# Side-chain replacements in a minibinder against a DUF7704 protein

The target is a DUF7704 domain-containing protein from the Sordariomycetes, a class of fungi. Its site consists of an N-terminal loop and the largely hydrophobic helical surface that follows, with two arginines near the junction.

Target sequence: MAPAHLTFRLPLAYRLFFLFLEPISALVGAFYTHFRQQRYLELLDTATAPAQVPRGTAVAMSQLANMYFFFAINEALVLRSTRDLRVWRSVLLVLLIADFGHLYSMKELGPAIYYNVTGWNAGDIGNVPWVYAGATLRMCFLAGVGL

Starting minibinder, 67 residues: NEEEEEKEEEKIETEDEIEEVVAIMGLAILYLIIGGGNPEGRAAATEIFKEASKRFIELMKKLAALN

Predicted starting complex, target first:
């Protein structure tokens, strides 16, 4: 192992979240959206969850699962493969843009989804406060916090 | 100065072990979510997660003491 003063090391919080926690959570998302589609829809919006997932919905959800899988693998592998902060900033900026797109899509559930902390189920925690945490860490990184 | 270098190296080693422990915890969780209903496998994964969690807390306390 190289001496610390010769080795660039990102703060532990960034490494743990971006290299381990977020890719793992994305794999869980991929699993549910492909292999547990009915359960995912029940968690997303109980009132409108169908008894049987329509075929078009199932295909679209499997395409979403593929994107979660892509996210997990791309984030984990690309960020591990380089020490170049320009690459890190680019990846994290892309994901930050994706965070806003994801949160925007949630508006169809009503504004309370963004702040009803006592009413959040396990799926909501993954779709809302978890995304808040990721976006916050991405903004911190892009602003140079701890760098 | 020599003491600060040794302390910094111990921080690095501690952080590396934290990463390993988090990876173990993550794999255990993935097994519990994605894996089948094998009771022996689920019990083993739960035990691995419990032990890794204890080690994680120990390592975080160690890291805090080094700062």

The binder's first helix lies along this site. Its acidic E15, D16 and E19 pair with target R9 and R15, while its I18, V22, A23, L30, I33 and I34 cover a nonpolar strip from target L12 to F31. All structures and outcomes described here are computed predictions, and none has been measured. Each design is made from the running best, initially the starting sequence, and every replacement is in the binder.

## I12->M / V22->I

Binder I12 rests against target A4 and R9, and binder V22 against target L16 and F20. With methionine and isoleucine in their places, the design scores far below the start. No reliable binding arrangement emerges. Both replacements remain hydrophobic, which suggests a problem of shape, though either could be responsible.

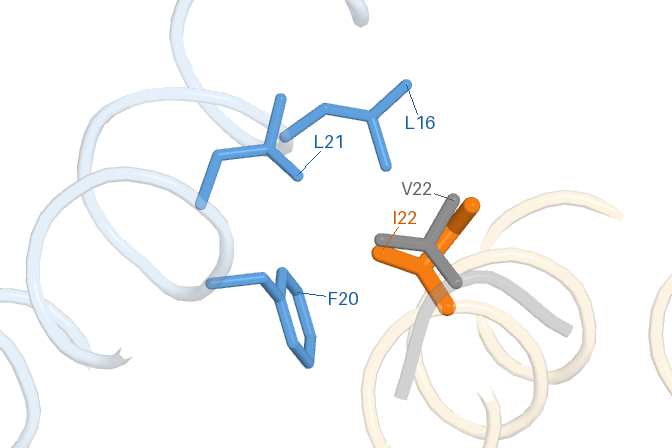
V22->I beside target L16, F20 and L21, with the old side chain gray, the new one orange and target residues blue. Dashes in these pictures mark polar contacts in a single prediction; only those that persist from model to model count as bonds in the text.

## E19->M

Binder E19 forms a salt bridge with target R15 and leans on target F20. Methionine offers similar length without the charge. Predicted affinity decreases sharply, and the binder can no longer be placed with confidence. The likely reason is that nonpolar contact cannot substitute for pairing with the arginine.

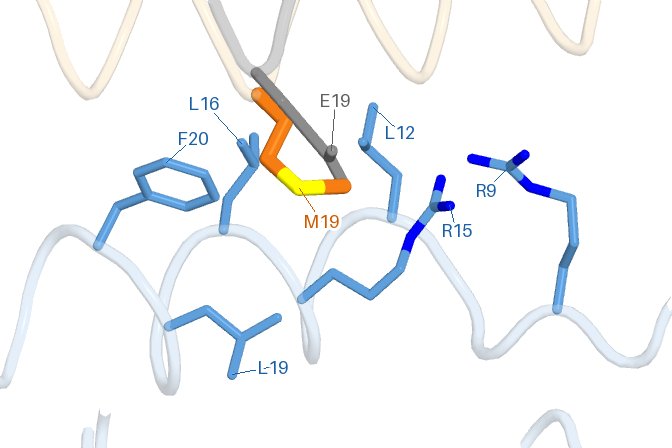
E19->M overlaid on the earlier pose, with target R9, L12, R15, L16, L19 and F20.

## E15->Y / L30->Y

Tyrosines replace binder E15, which pairs with target R15 and touches L12, and binder L30, which sits against target I24 and L27. This design comes out far behind in the prediction. Its placement is uncertain, and lost charge, added bulk or both could be the cause.

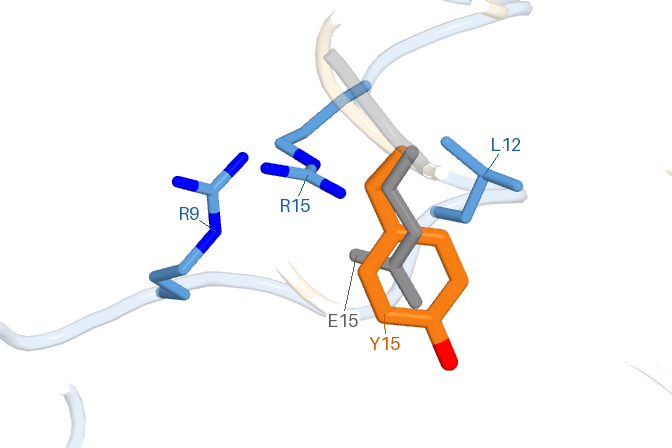
E15->Y overlaid on the earlier pose, with target R9, L12 and R15.

## E15->D / A23->S

Aspartate shortens the binder acid that reaches target R15 and L12, while serine adds a hydroxyl where binder A23 meets target F20. The modelled interaction gets much weaker, with no dependable pose. Keeping the charge is not enough here: the shorter acid may miss its partner, or the hydroxyl may sit poorly against the aromatic ring.

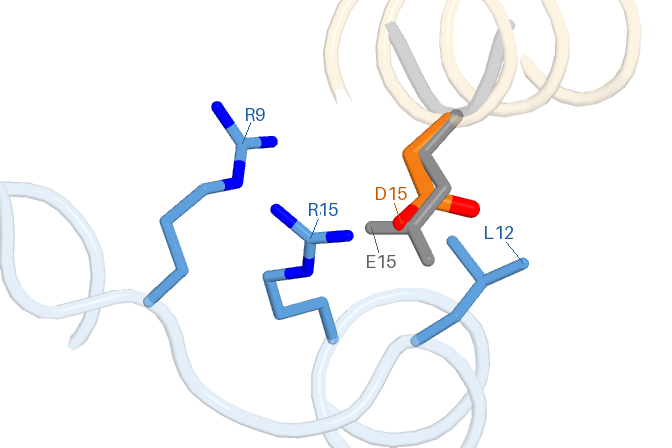
E15->D on the earlier pose, near target R9, L12 and R15.

## I12->S / D16->I

Both replaced residues contact target R9, binder D16 through a salt bridge and binder I12 through packing that extends to target A4. The design is expected to be a much weaker binder. The prediction settles on no clear complex, plausibly because the arginine loses a nonpolar neighbour and a countercharge together.

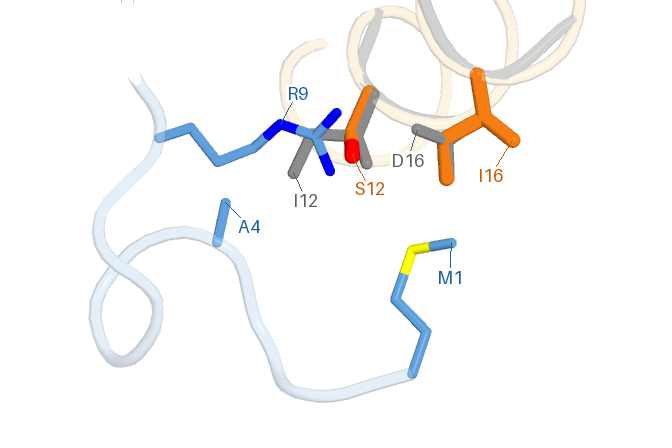
I12->S / D16->I on the earlier pose, with target M1, A4 and R9.

## L27->A

Binder L27 belongs to the first helix but has no lasting contact with the target. Trimmed to alanine, it gives a design that scores above the start and becomes the running best. The alanine makes no lasting contact either, so direct contacts at this position do not explain the gain. A small, helix-favoring residue may help the binder settle into place.

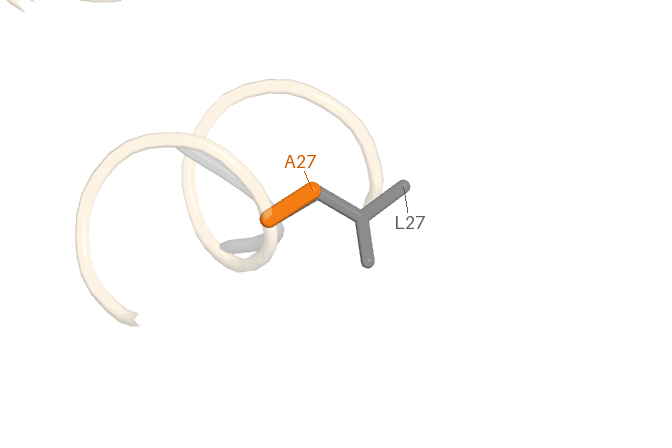
L27->A, with no target residue near enough to draw.

## I12->F / A27->L

In the running best, binder I12 lies against target R9 and shares a backbone hydrogen bond with it. Here it becomes phenylalanine, while binder A27, away from the contacts, reverts to leucine. Predicted affinity is essentially unchanged, and neither replacement is kept. Binder F12 preserves both interactions, so the position appears to accept a ring, which might even offset a cost of the reversion.

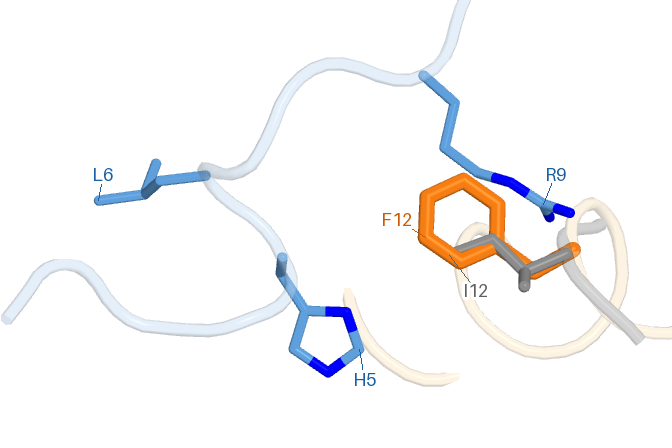
I12->F beside target H5, L6 and R9.

## A27->L / N38->D

The same reversion now accompanies an aspartate at binder loop position 38. Neither old residue consistently touches the target. The design comes out behind the running best in the prediction. The new residues also stay off the interface, but binder I12 loses its backbone hydrogen bond to target R9. An indirect effect of leucine would fit the L27->A result, although the aspartate may contribute.

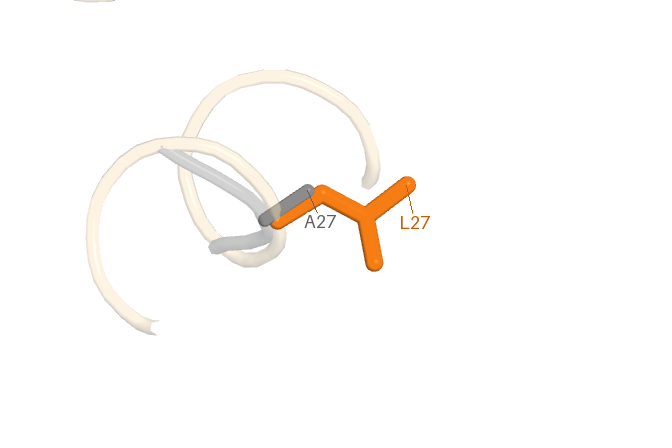
A27->L, with no target residue within drawing range.

## E8->Q / E19->A

Two binder acids are neutralized: E8, which has no regular target partner, and E19, which engages target R15 and F20. The modelled interaction becomes far weaker, and the binder's position is unresolved. Given the result for E19->M alone, the missing salt bridge is the likelier cause.

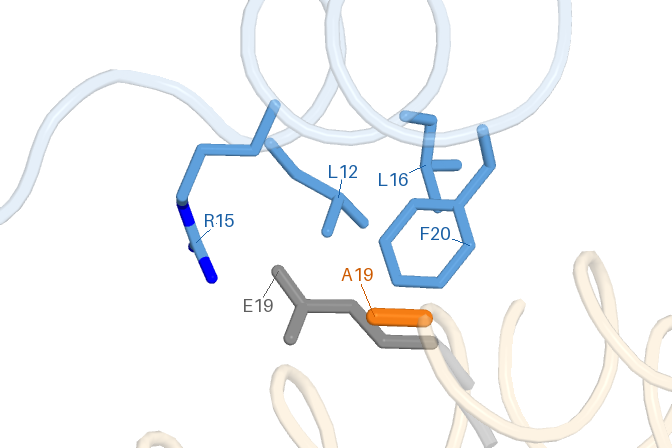
E19->A overlaid on the earlier pose, with target L12, R15, L16 and F20.

## L30->K / I33->A

Binder L30 covers target I24 and L27, and binder I33 covers target V28 and F31. With lysine and alanine there, the design scores far below the running best. It has no convincing pose. A charge facing a hydrophobic surface and a smaller side chain beside it probably undermine this end of the interface, in unknown proportions.

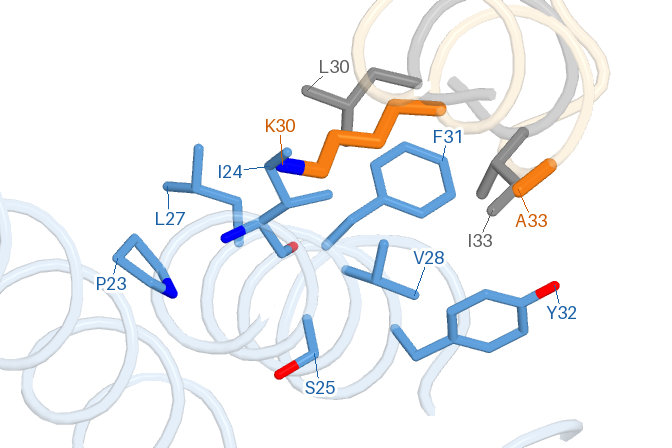
L30->K / I33->A on the earlier pose, with target residues including I24, L27, V28 and F31.

## V22->M

The compact binder V22, nestled against target L16 and F20, gives way to a longer, flexible methionine. Predicted affinity decreases greatly, leaving no trustworthy complex to inspect. Hydrophobicity alone seems insufficient, and a tight space here would also fit the earlier design containing V22->I.

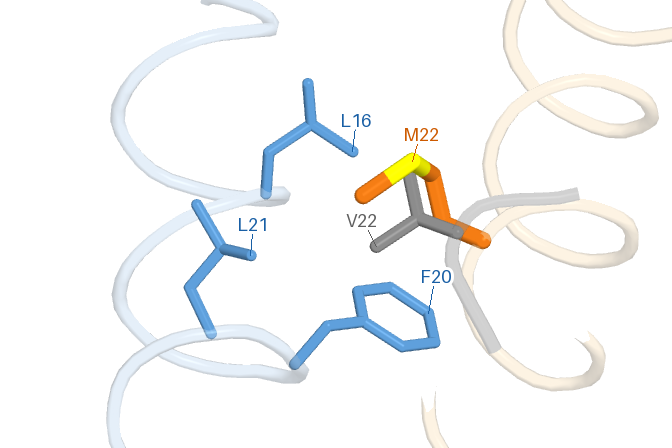
V22->M beside target L16, F20 and L21.

## E15->M / L30->I

In the running best, binder E15 bridges to both target R9 and R15 and touches target L12. It becomes methionine, while binder L30, against target I24 and L27, becomes its isomer isoleucine. A far weaker binder is expected, and no pose is well supported. Losing the salt bridges is the more obvious explanation, but the altered branching could also matter.

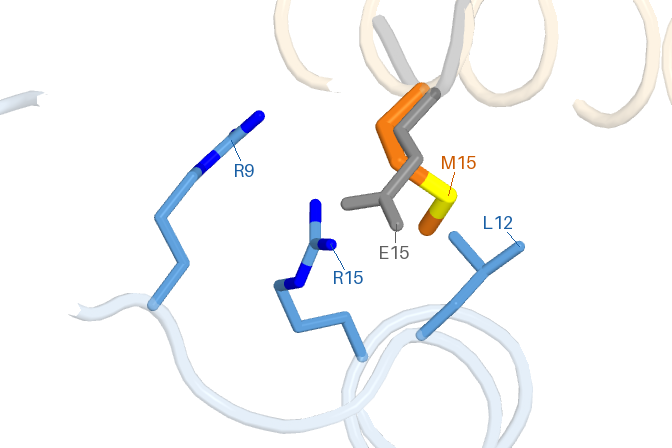
E15->M on the earlier pose, with target R9, L12 and R15.

## E19->L / G26->I

Leucine replaces binder E19, the partner of target R15 and F20, and isoleucine replaces binder G26, which only grazes target I24. In the prediction this design falls far behind, without a definite binding position. It agrees with the other losses of the acid at position 19, so it says little about bulk at position 26.

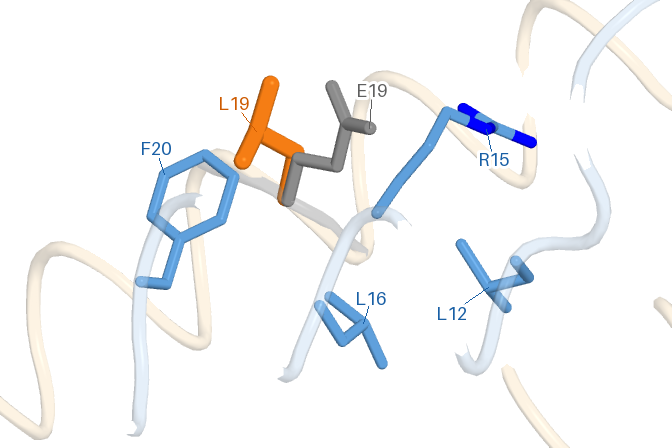
E19->L on the earlier pose, near target L12, R15, L16 and F20.

## E8->L / I29->F

Binder E8 and I29 lie toward opposite ends of the first helix, and neither holds a contact with the target. With leucine and phenylalanine in their places, predicted affinity increases, and the design becomes the running best.

Binder L8 now rests on L6 in the target's loop. Binder F29 just brushes target I24 and V28, while binder I33 loses its contact with that valine. The new pairing of leucines plausibly helps by extending the hydrophobic interface, but neither replacement is tested alone.

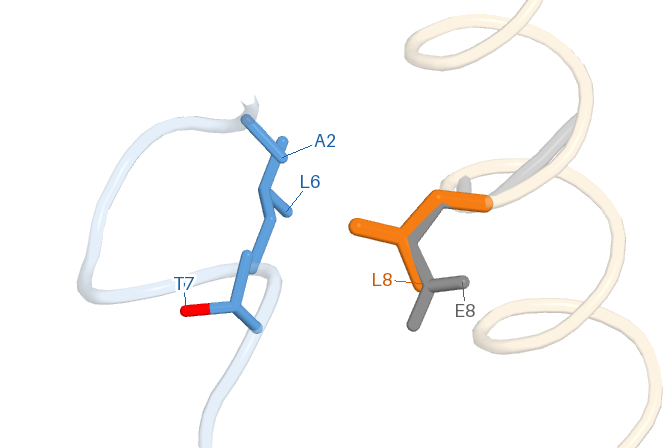
E8->L beside target A2, L6 and T7.

## A44->L

Binder A44, in the second helix, has no persistent target contact. Enlarging it to leucine gives a design that scores about level with the running best, and the replacement is not carried forward. The leucine finds no target partner either, which probably explains the lack of effect.

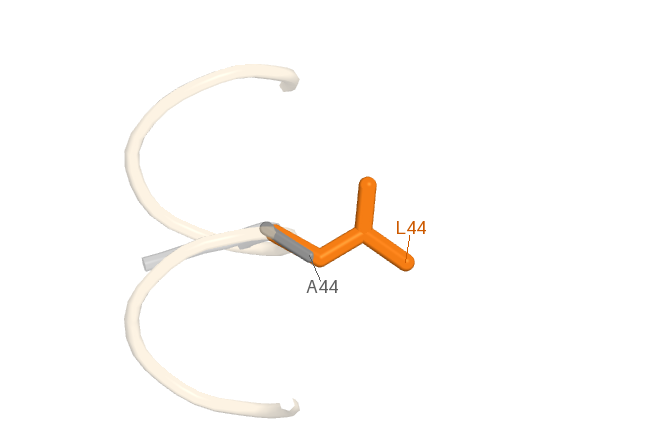
A44->L, with no target residue close enough to show.

## I12->Y / N38->D

Binder I12 now touches target L6 and R9 and retains its backbone hydrogen bond to the arginine. It becomes tyrosine, while binder N38, off the interface, becomes aspartate. The modelled interaction gets stronger, and both replacements are kept.

Binder Y12 preserves the old contacts and adds a hydrogen bond to the backbone of target T7. Elsewhere, binder E5 gains contact with target L6, and binder I33 regains target V28. Tyrosine may suit this loop because it combines a ring for packing with a hydroxyl for exposed backbone groups. Binder D38 still has no target partner, though an indirect contribution cannot be excluded.

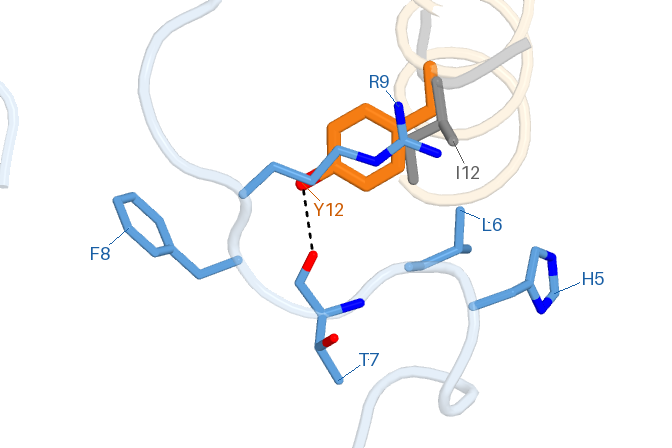
I12->Y beside target H5, L6, T7, F8 and R9.

## E8->L / I12->Y / L27->A / I29->F / N38->D

The best design overall carries these five replacements and is expected to be a much stronger binder than the start, with a confidently predicted interface.

Final sequence: NEEEEEKLEEKYETEDEIEEVVAIMGAAFLYLIIGGGDPEGRAAATEIFKEASKRFIELMKKLAALN

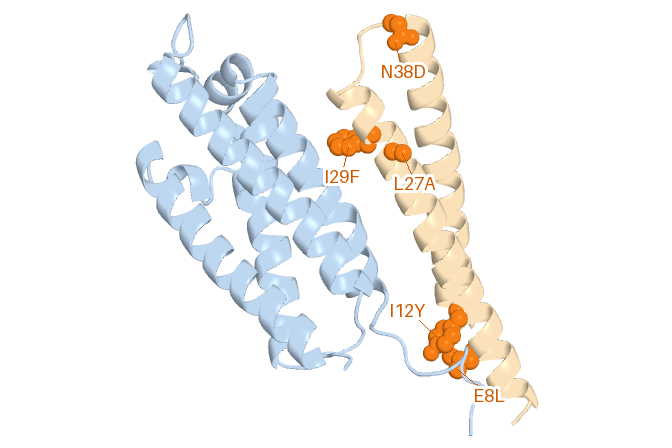
The whole final complex, with the target pale blue, the binder pale orange and side chains that differ from the start as orange spheres.

The predictions favor a binder helix that matches three regions of the target. Along the target's loop, they favor leucine at binder position 8 against target L6, and tyrosine at position 12 reaching target L6, T7 and R9, although each arrives with a second replacement. At the target's arginines, they favor keeping binder E15, D16 and E19, with the clearest evidence for E19. Along the hydrophobic strip, they favor compact binder V22 and A23 against target F20, followed by nonpolar binder L30 and I33. Binder I18 and I34 complete that surface but are never varied, and away from the contacts alanine is preferred to leucine at binder position 27.

The changes most clearly disfavored in the predictions are removing the acid at binder position 19 and lengthening V22 to methionine. Paired replacements also argue, less directly, against shortening or neutralizing binder E15, stripping target R9 of its partners, and putting polar or charged side chains against the hydrophobic strip.